The nanobody covered a patch of YlqD, a Bacillaceae protein, where helices met strands. The helices offered a mix of hydrophobic and polar side chains, and a short loop and an exposed stretch of strand backbone lay beside them.

Target sequence: MKIIKKIAVKQVLTEESKRVISHKLQFEGSQLRKECEQLLFEMKKAERSTKGKFNALRTSFLKEIERREAKLKSIEFQLEQLEIVPLGTEIKESEVEAILEIKEGDHWDKIAKEIIVENGIVKEIRRG

Starting nanobody: QVQLQESGGGLVQAGGSLRLSCAASGRTDSILAMGWFRQAPGTEREFVAAINWSTGITYYADSVKGRFTISIDKAKNTVYLQMNSLKPEDTAVYYCAALSLTGTLSLSFYWGQGTQVTVSS

Computed backbone of the complex, before any changes:
């Protein structure tokens, strides 16, 4: 008889997987910095052209800049926290649904429970 | 995917104490760290304190060191911020935050709705 069971996927944090996560965050940060620069440019351009009627436009631009600067600070914090997680730490990343075959006499507790991934490789299929 | 609910904010006199709580629900088994940020009107949201979920190592902003203590109860998926010797400059909305591993080697940062802390002179 076949059943569907949710199985946890856990990542082992290694130097390589930390580098992958960090690179994604740094790229996102670089994009946000470019967006802030563009918003600042557009705000200054609008300020020149609207002469004294600028207050509502300025507030809108500053809110967009502030939102992105807050996200940049969040990225800095994420990079700091990632750095201090011990190598070898297993952290649940996702779940998958697995089709498992079961029969009379099987131990329910011994059904596959989690998949451990290390550097892109299935390191272990862990059972109860 | 991670939901955060703060409580414990309020009005307190300078020199007083408050204890904030933040309960996490949803995908709590993917959390790497939890912490607190605060934002006063007209300022940027600033880091206050954090605790690493796996190691229990704590971090504090210089402005709160020695006065604030962060702690966790893993069984309840709850982080606490004990705030002592409060000053008027501690007045802010305090946000709980959680850092979680999501997708393939991707991190997500989740925020609570915030709780107001007001310290009167």

All structures and binding outcomes here came from computation, not measurement. Residues are numbered sequentially along each chain, not by an antibody scheme.

At the start, CDR1 lay against target K92 and E93, and CDR2 against I84 and P86. CDR3 reached target Q11, I21, K24 and Q78, while framework aromatics helped cover F77. Each step edited the current lead, initially this design, and was compared with it.

## Step 1: R27W

R27W, in CDR1, was predicted to weaken binding sharply. The arginine had hydrogen-bonded to the backbone of target E93, but the variant could not be placed with confidence. A bulky, rigid ring may have fitted poorly at this polar edge.

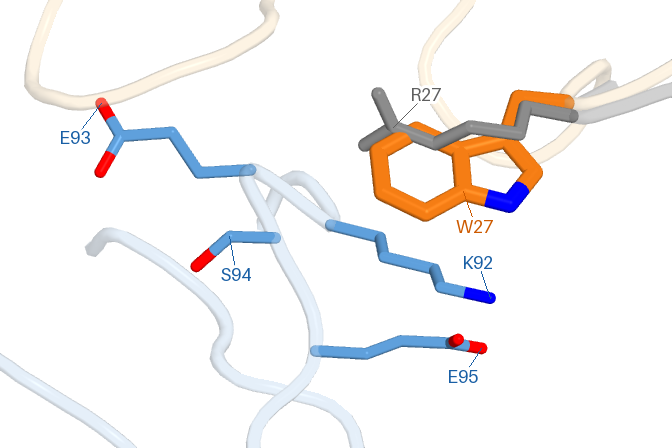
R27W beside target K92, E93, S94 and E95, with the old side chain gray, the new one orange and target residues blue. Dashes in these pictures mark polar contacts in a single prediction; a bond that most other predictions lack is treated as absent in the text.

## Step 2: G103N

Predicted binding weakened with G103N in CDR3. The glycine had only grazed target E93, and the variant gave no reliable pose, so the contacts left the loss unexplained.

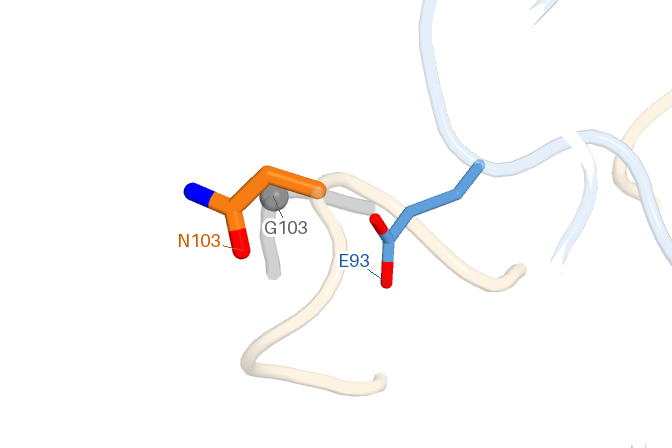
G103N near target E93, with the variant overlaid on the earlier design's pose.

## Step 3: S106T

S106T, in CDR3, was predicted to strengthen binding and became the current lead. Both residues hydrogen-bonded to target K24. Threonine's extra methyl may have steadied the loop while preserving the hydroxyl, though no new contact showed this.

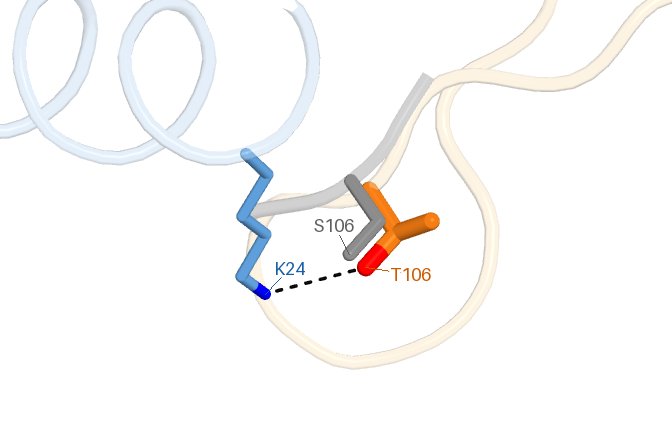
S106T next to target K24.

## Step 4: A33S

A33S, in CDR1, left predicted binding about the same and was not kept. Serine retained alanine's packing against target Q81 and added a hydrogen bond to it. That bond perhaps only repaid the cost of taking a hydroxyl out of water.

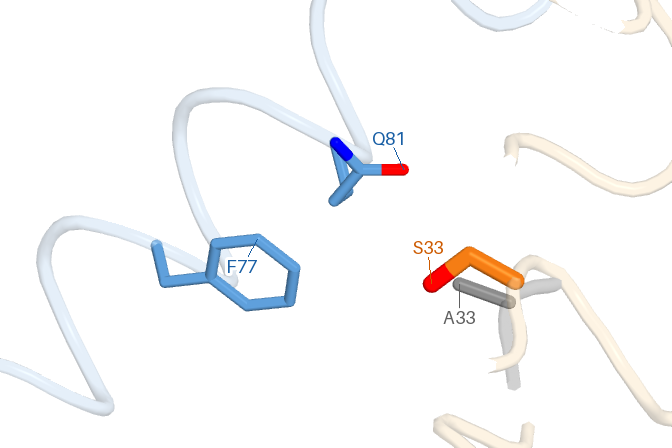
A33S with target F77 and Q81.

## Step 5: L107Q

A large predicted loss of binding followed L107Q in CDR3. Leucine had rested against target I21, whereas the glutamine variant had no dependable pose. A polar amide was probably a poor partner for this hydrophobic spot.

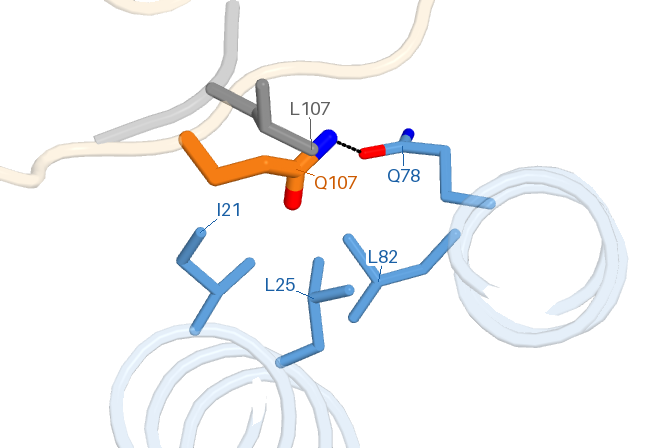
L107Q among target I21, L25, Q78 and L82.

## Step 6: L107F

L107F made little difference to predicted binding, so leucine stayed. The ring kept target I21 and also reached L25, Q78 and L82. However, the pose shifted: binder E44 and Y59 gained contacts, while CDR1 lost its hold on target K92 and I91. The gains and losses may have cancelled.

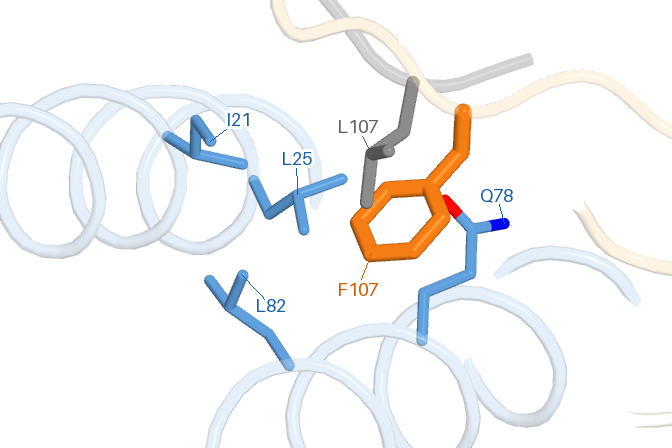
L107F among target I21, L25, Q78 and L82.

## Step 7: D29R

D29R, in CDR1, was predicted to weaken binding greatly. The aspartate lay against target K92 and had formed a salt bridge with it in the starting design. No trustworthy pose emerged with arginine, plausibly because it put two positive charges together.

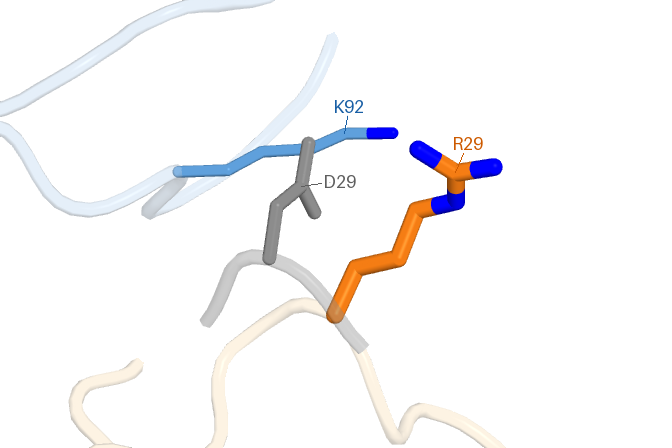
D29R beside target K92.

## Step 8: Y59K+G103H+T104G

Together, Y59K+G103H+T104G were predicted to strengthen binding, and all three entered the current lead. In CDR2, position 59 traded packing on target I84 for a salt bridge with E80. In CDR3, H103 made a backbone-to-backbone hydrogen bond with target E93, which glycine had hardly reached. The backbone at 104 kept its bond to target K24 and added one to E93, although binder L99 lost contact with target Q81.

Charge pairing and a closer backbone fit could both have helped, but no edit was tested alone. Histidine's acceptance did suggest that the trouble with G103N was not simply the loss of glycine.

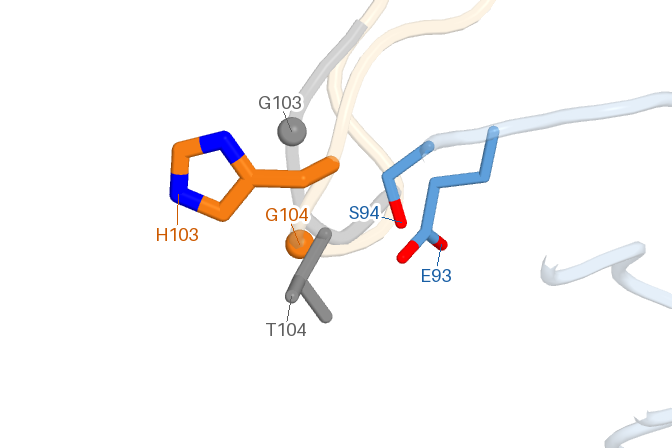
T104G and G103H near target E93 and S94.

## Step 9: T102Y

T102Y, in CDR3, was predicted to weaken binding. Tyrosine packed against target E93, which threonine had only brushed. Despite some added packing elsewhere, binder N52 lost its hydrogen bonds to target Q81, and binder S30 its bond to the K92 backbone. Those losses may have outweighed the gains.

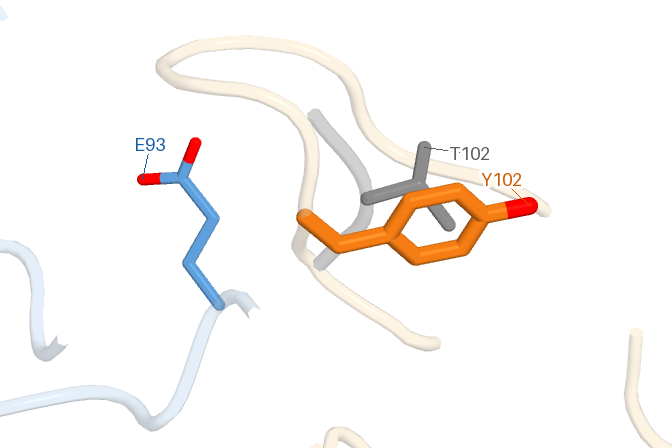
T102Y next to target E93.

## Step 10: R27S

With R27S, predicted binding strengthened, and the edit joined the current lead. By then the arginine only skimmed target E93 and S94, and serine scarcely met K92. The changes lay nearby: binder D29 took over from S30 in hydrogen-bonding to the K92 backbone, S30 packed on K92, and L32 reached target L82. Binder F37 lost contact with target F77. Considering tryptophan's result too, a small residue may have let CDR1 settle better.

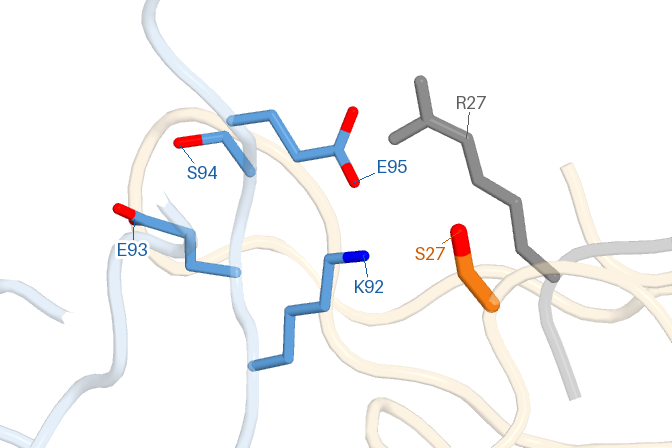
R27S beside target K92, E93, S94 and E95.

## Step 11: S54F

S54F, in CDR2, had essentially no effect on predicted binding and was dropped. Serine had hovered near target V85, P86 and T89, whereas phenylalanine packed on V85, T89 and I91. The contacts did not reveal why this brought no benefit.

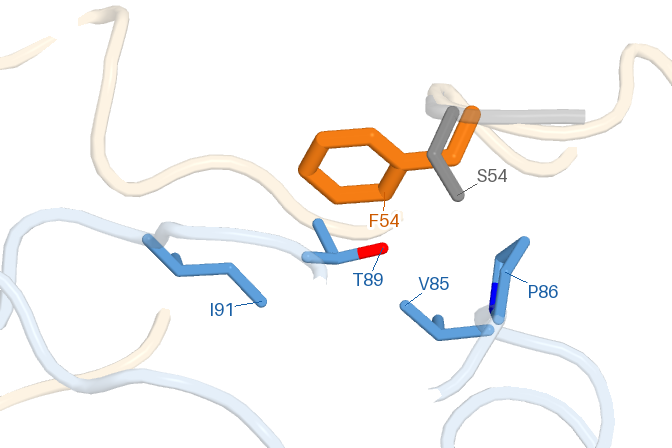
S54F with target V85, P86, T89 and I91.

## Step 12: S30T

Binding was predicted to weaken with S30T in CDR1. Threonine still lay against target K92, but binder D29 lost its backbone bond there, and binder L32 left target L82 and V85. Branching may have unsettled CDR1, a cost that new framework contacts apparently did not cover.

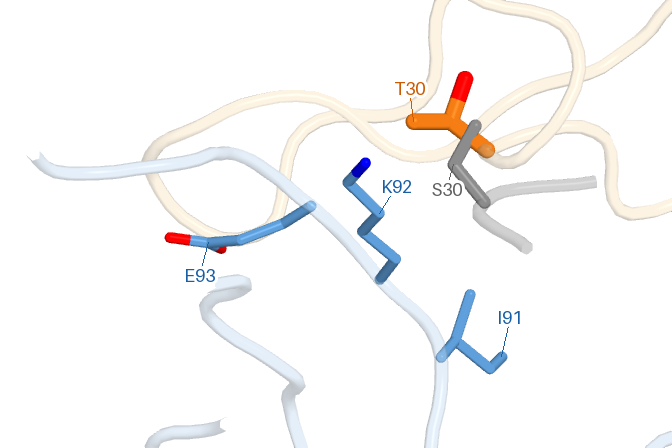
S30T near target I91, K92 and E93.

## Step 13: F109Q

F109Q, in CDR3, weakened predicted binding. Phenylalanine's packing against target F77 and Q78 gave way to a hydrogen bond with S74. An exposed polar bond was probably poor compensation for covering an aromatic surface.

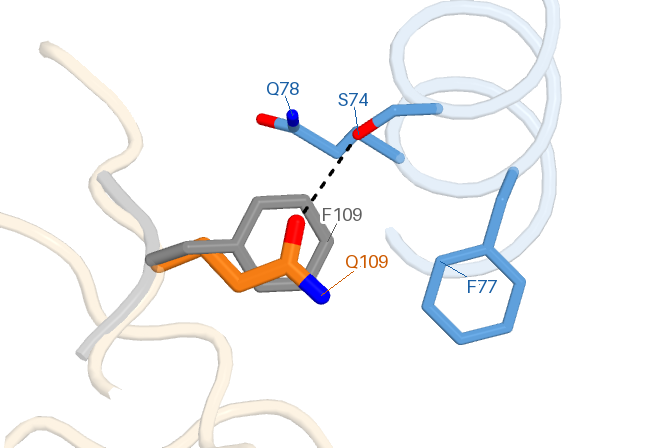
F109Q with target S74, F77 and Q78.

## Step 14: T102S

T102S was also predicted to weaken binding. Like threonine, serine hardly reached target E93, so direct contacts offered no explanation. The effect may have been indirect, since CDR1 lost the D29 backbone bond to target K92 and L32's packing on target L82.

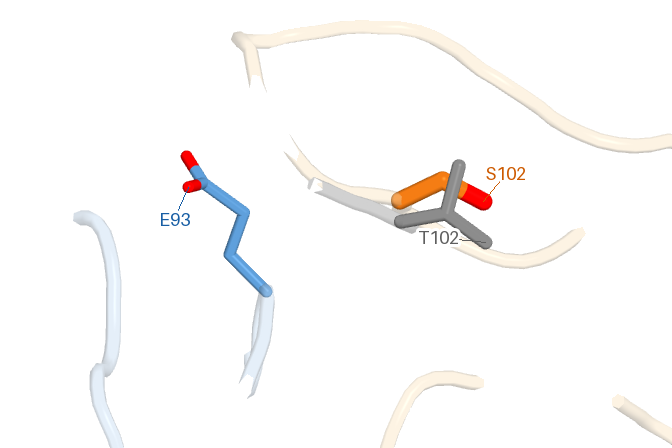
T102S next to target E93.

## Step 15: L32I

Predicted binding fell with L32I in CDR1. Leucine had nestled against target L82, V85 and I91, but isoleucine reached only I91. The two are equally large and similarly hydrophobic, so the position of the branch probably mattered.

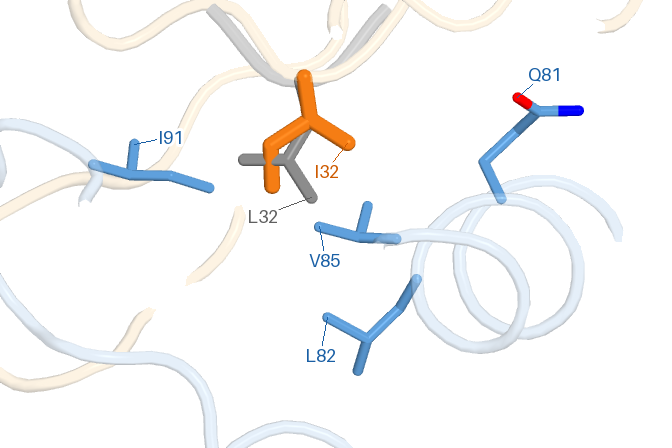
L32I among target Q81, L82, V85 and I91.

## Step 16: N52L

N52L, in CDR2, was predicted to weaken binding. Asparagine had hydrogen-bonded to both the side chain and backbone of target Q81 while packing on I84. Leucine kept I84 and added V85, but could not make those bonds, which likely explained part of the loss. CDR1's contacts with target K92 also rearranged.

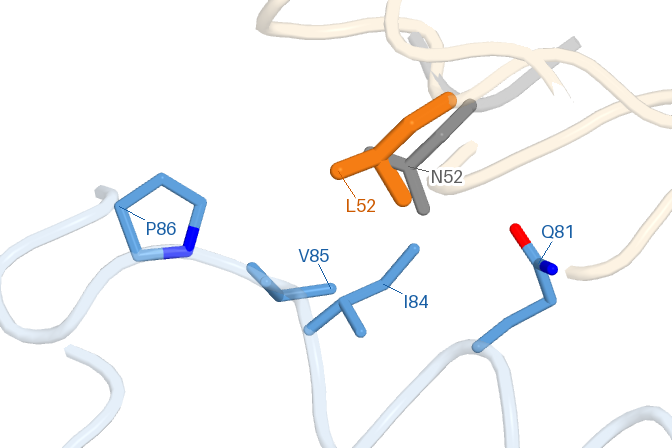
N52L with target Q81, I84, V85 and P86.

## Step 17: S54Y

S54Y left predicted binding roughly unchanged, and serine stayed. Like phenylalanine, tyrosine turned a glancing approach into packing against target V85, T89 and I91. This site seemed to accept a ring without rewarding it.

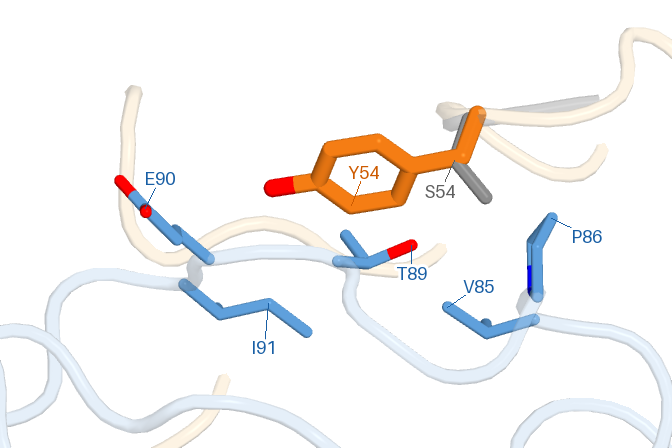
S54Y with target V85, P86, T89, E90 and I91.

## Step 18: T102R

T102R produced no clear change in predicted binding and was not adopted. Arginine remained as marginal to target E93 as threonine, forming no salt bridge, and binder L105 lost contact with target S17. An opposite charge nearby did not guarantee a pairing.

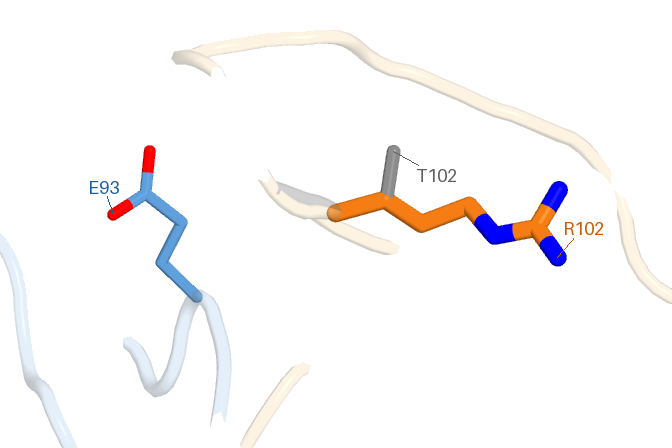
T102R next to target E93.

## What the target wanted

The best design carried R27S+Y59K+G103H+T104G+S106T. Its interface was modelled with confidence, and it was predicted to bind far more strongly than the start.

Final nanobody: QVQLQESGGGLVQAGGSLRLSCAASGSTDSILAMGWFRQAPGTEREFVAAINWSTGITKYADSVKGRFTISIDKAKNTVYLQMNSLKPEDTAVYYCAALSLTHGLTLSFYWGQGTQVTVSS

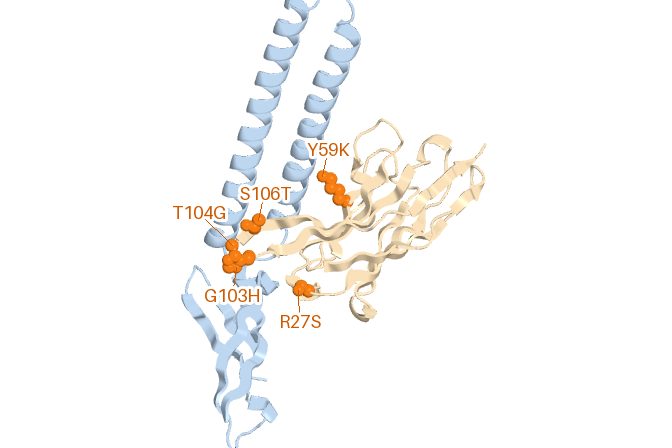
The final complex, with the target pale blue, the binder pale orange and side chains differing from the start as orange spheres.

The predictions favored hydrophobic side chains at the binder's main packing sites: leucine at 32 against target L82, V85 and I91, leucine or phenylalanine at 107 against I21, and phenylalanine at 109 against F77 and Q78. Binder F47, L99, L101 and L105 also packed at the interface but were never varied.

Among polar contacts, they favored binder N52 bonding to target Q81, T106 bonding to K24, and D29 beside K92, with serines at 27 and 30. Binder K59 paired with target E80, and the H103 and G104 backbones bonded to E93, though these edits were supported only as a set.

The predictions argued against tryptophan at binder position 27, arginine at 29, branching near the backbone at 30 or 32, leucine at 52, tyrosine or serine at 102, asparagine at 103, and glutamine at 107 or 109. Extra contacts at 33, 54 and 107 brought no predicted gain, so a new contact was best judged alongside what happened to the rest of the interface.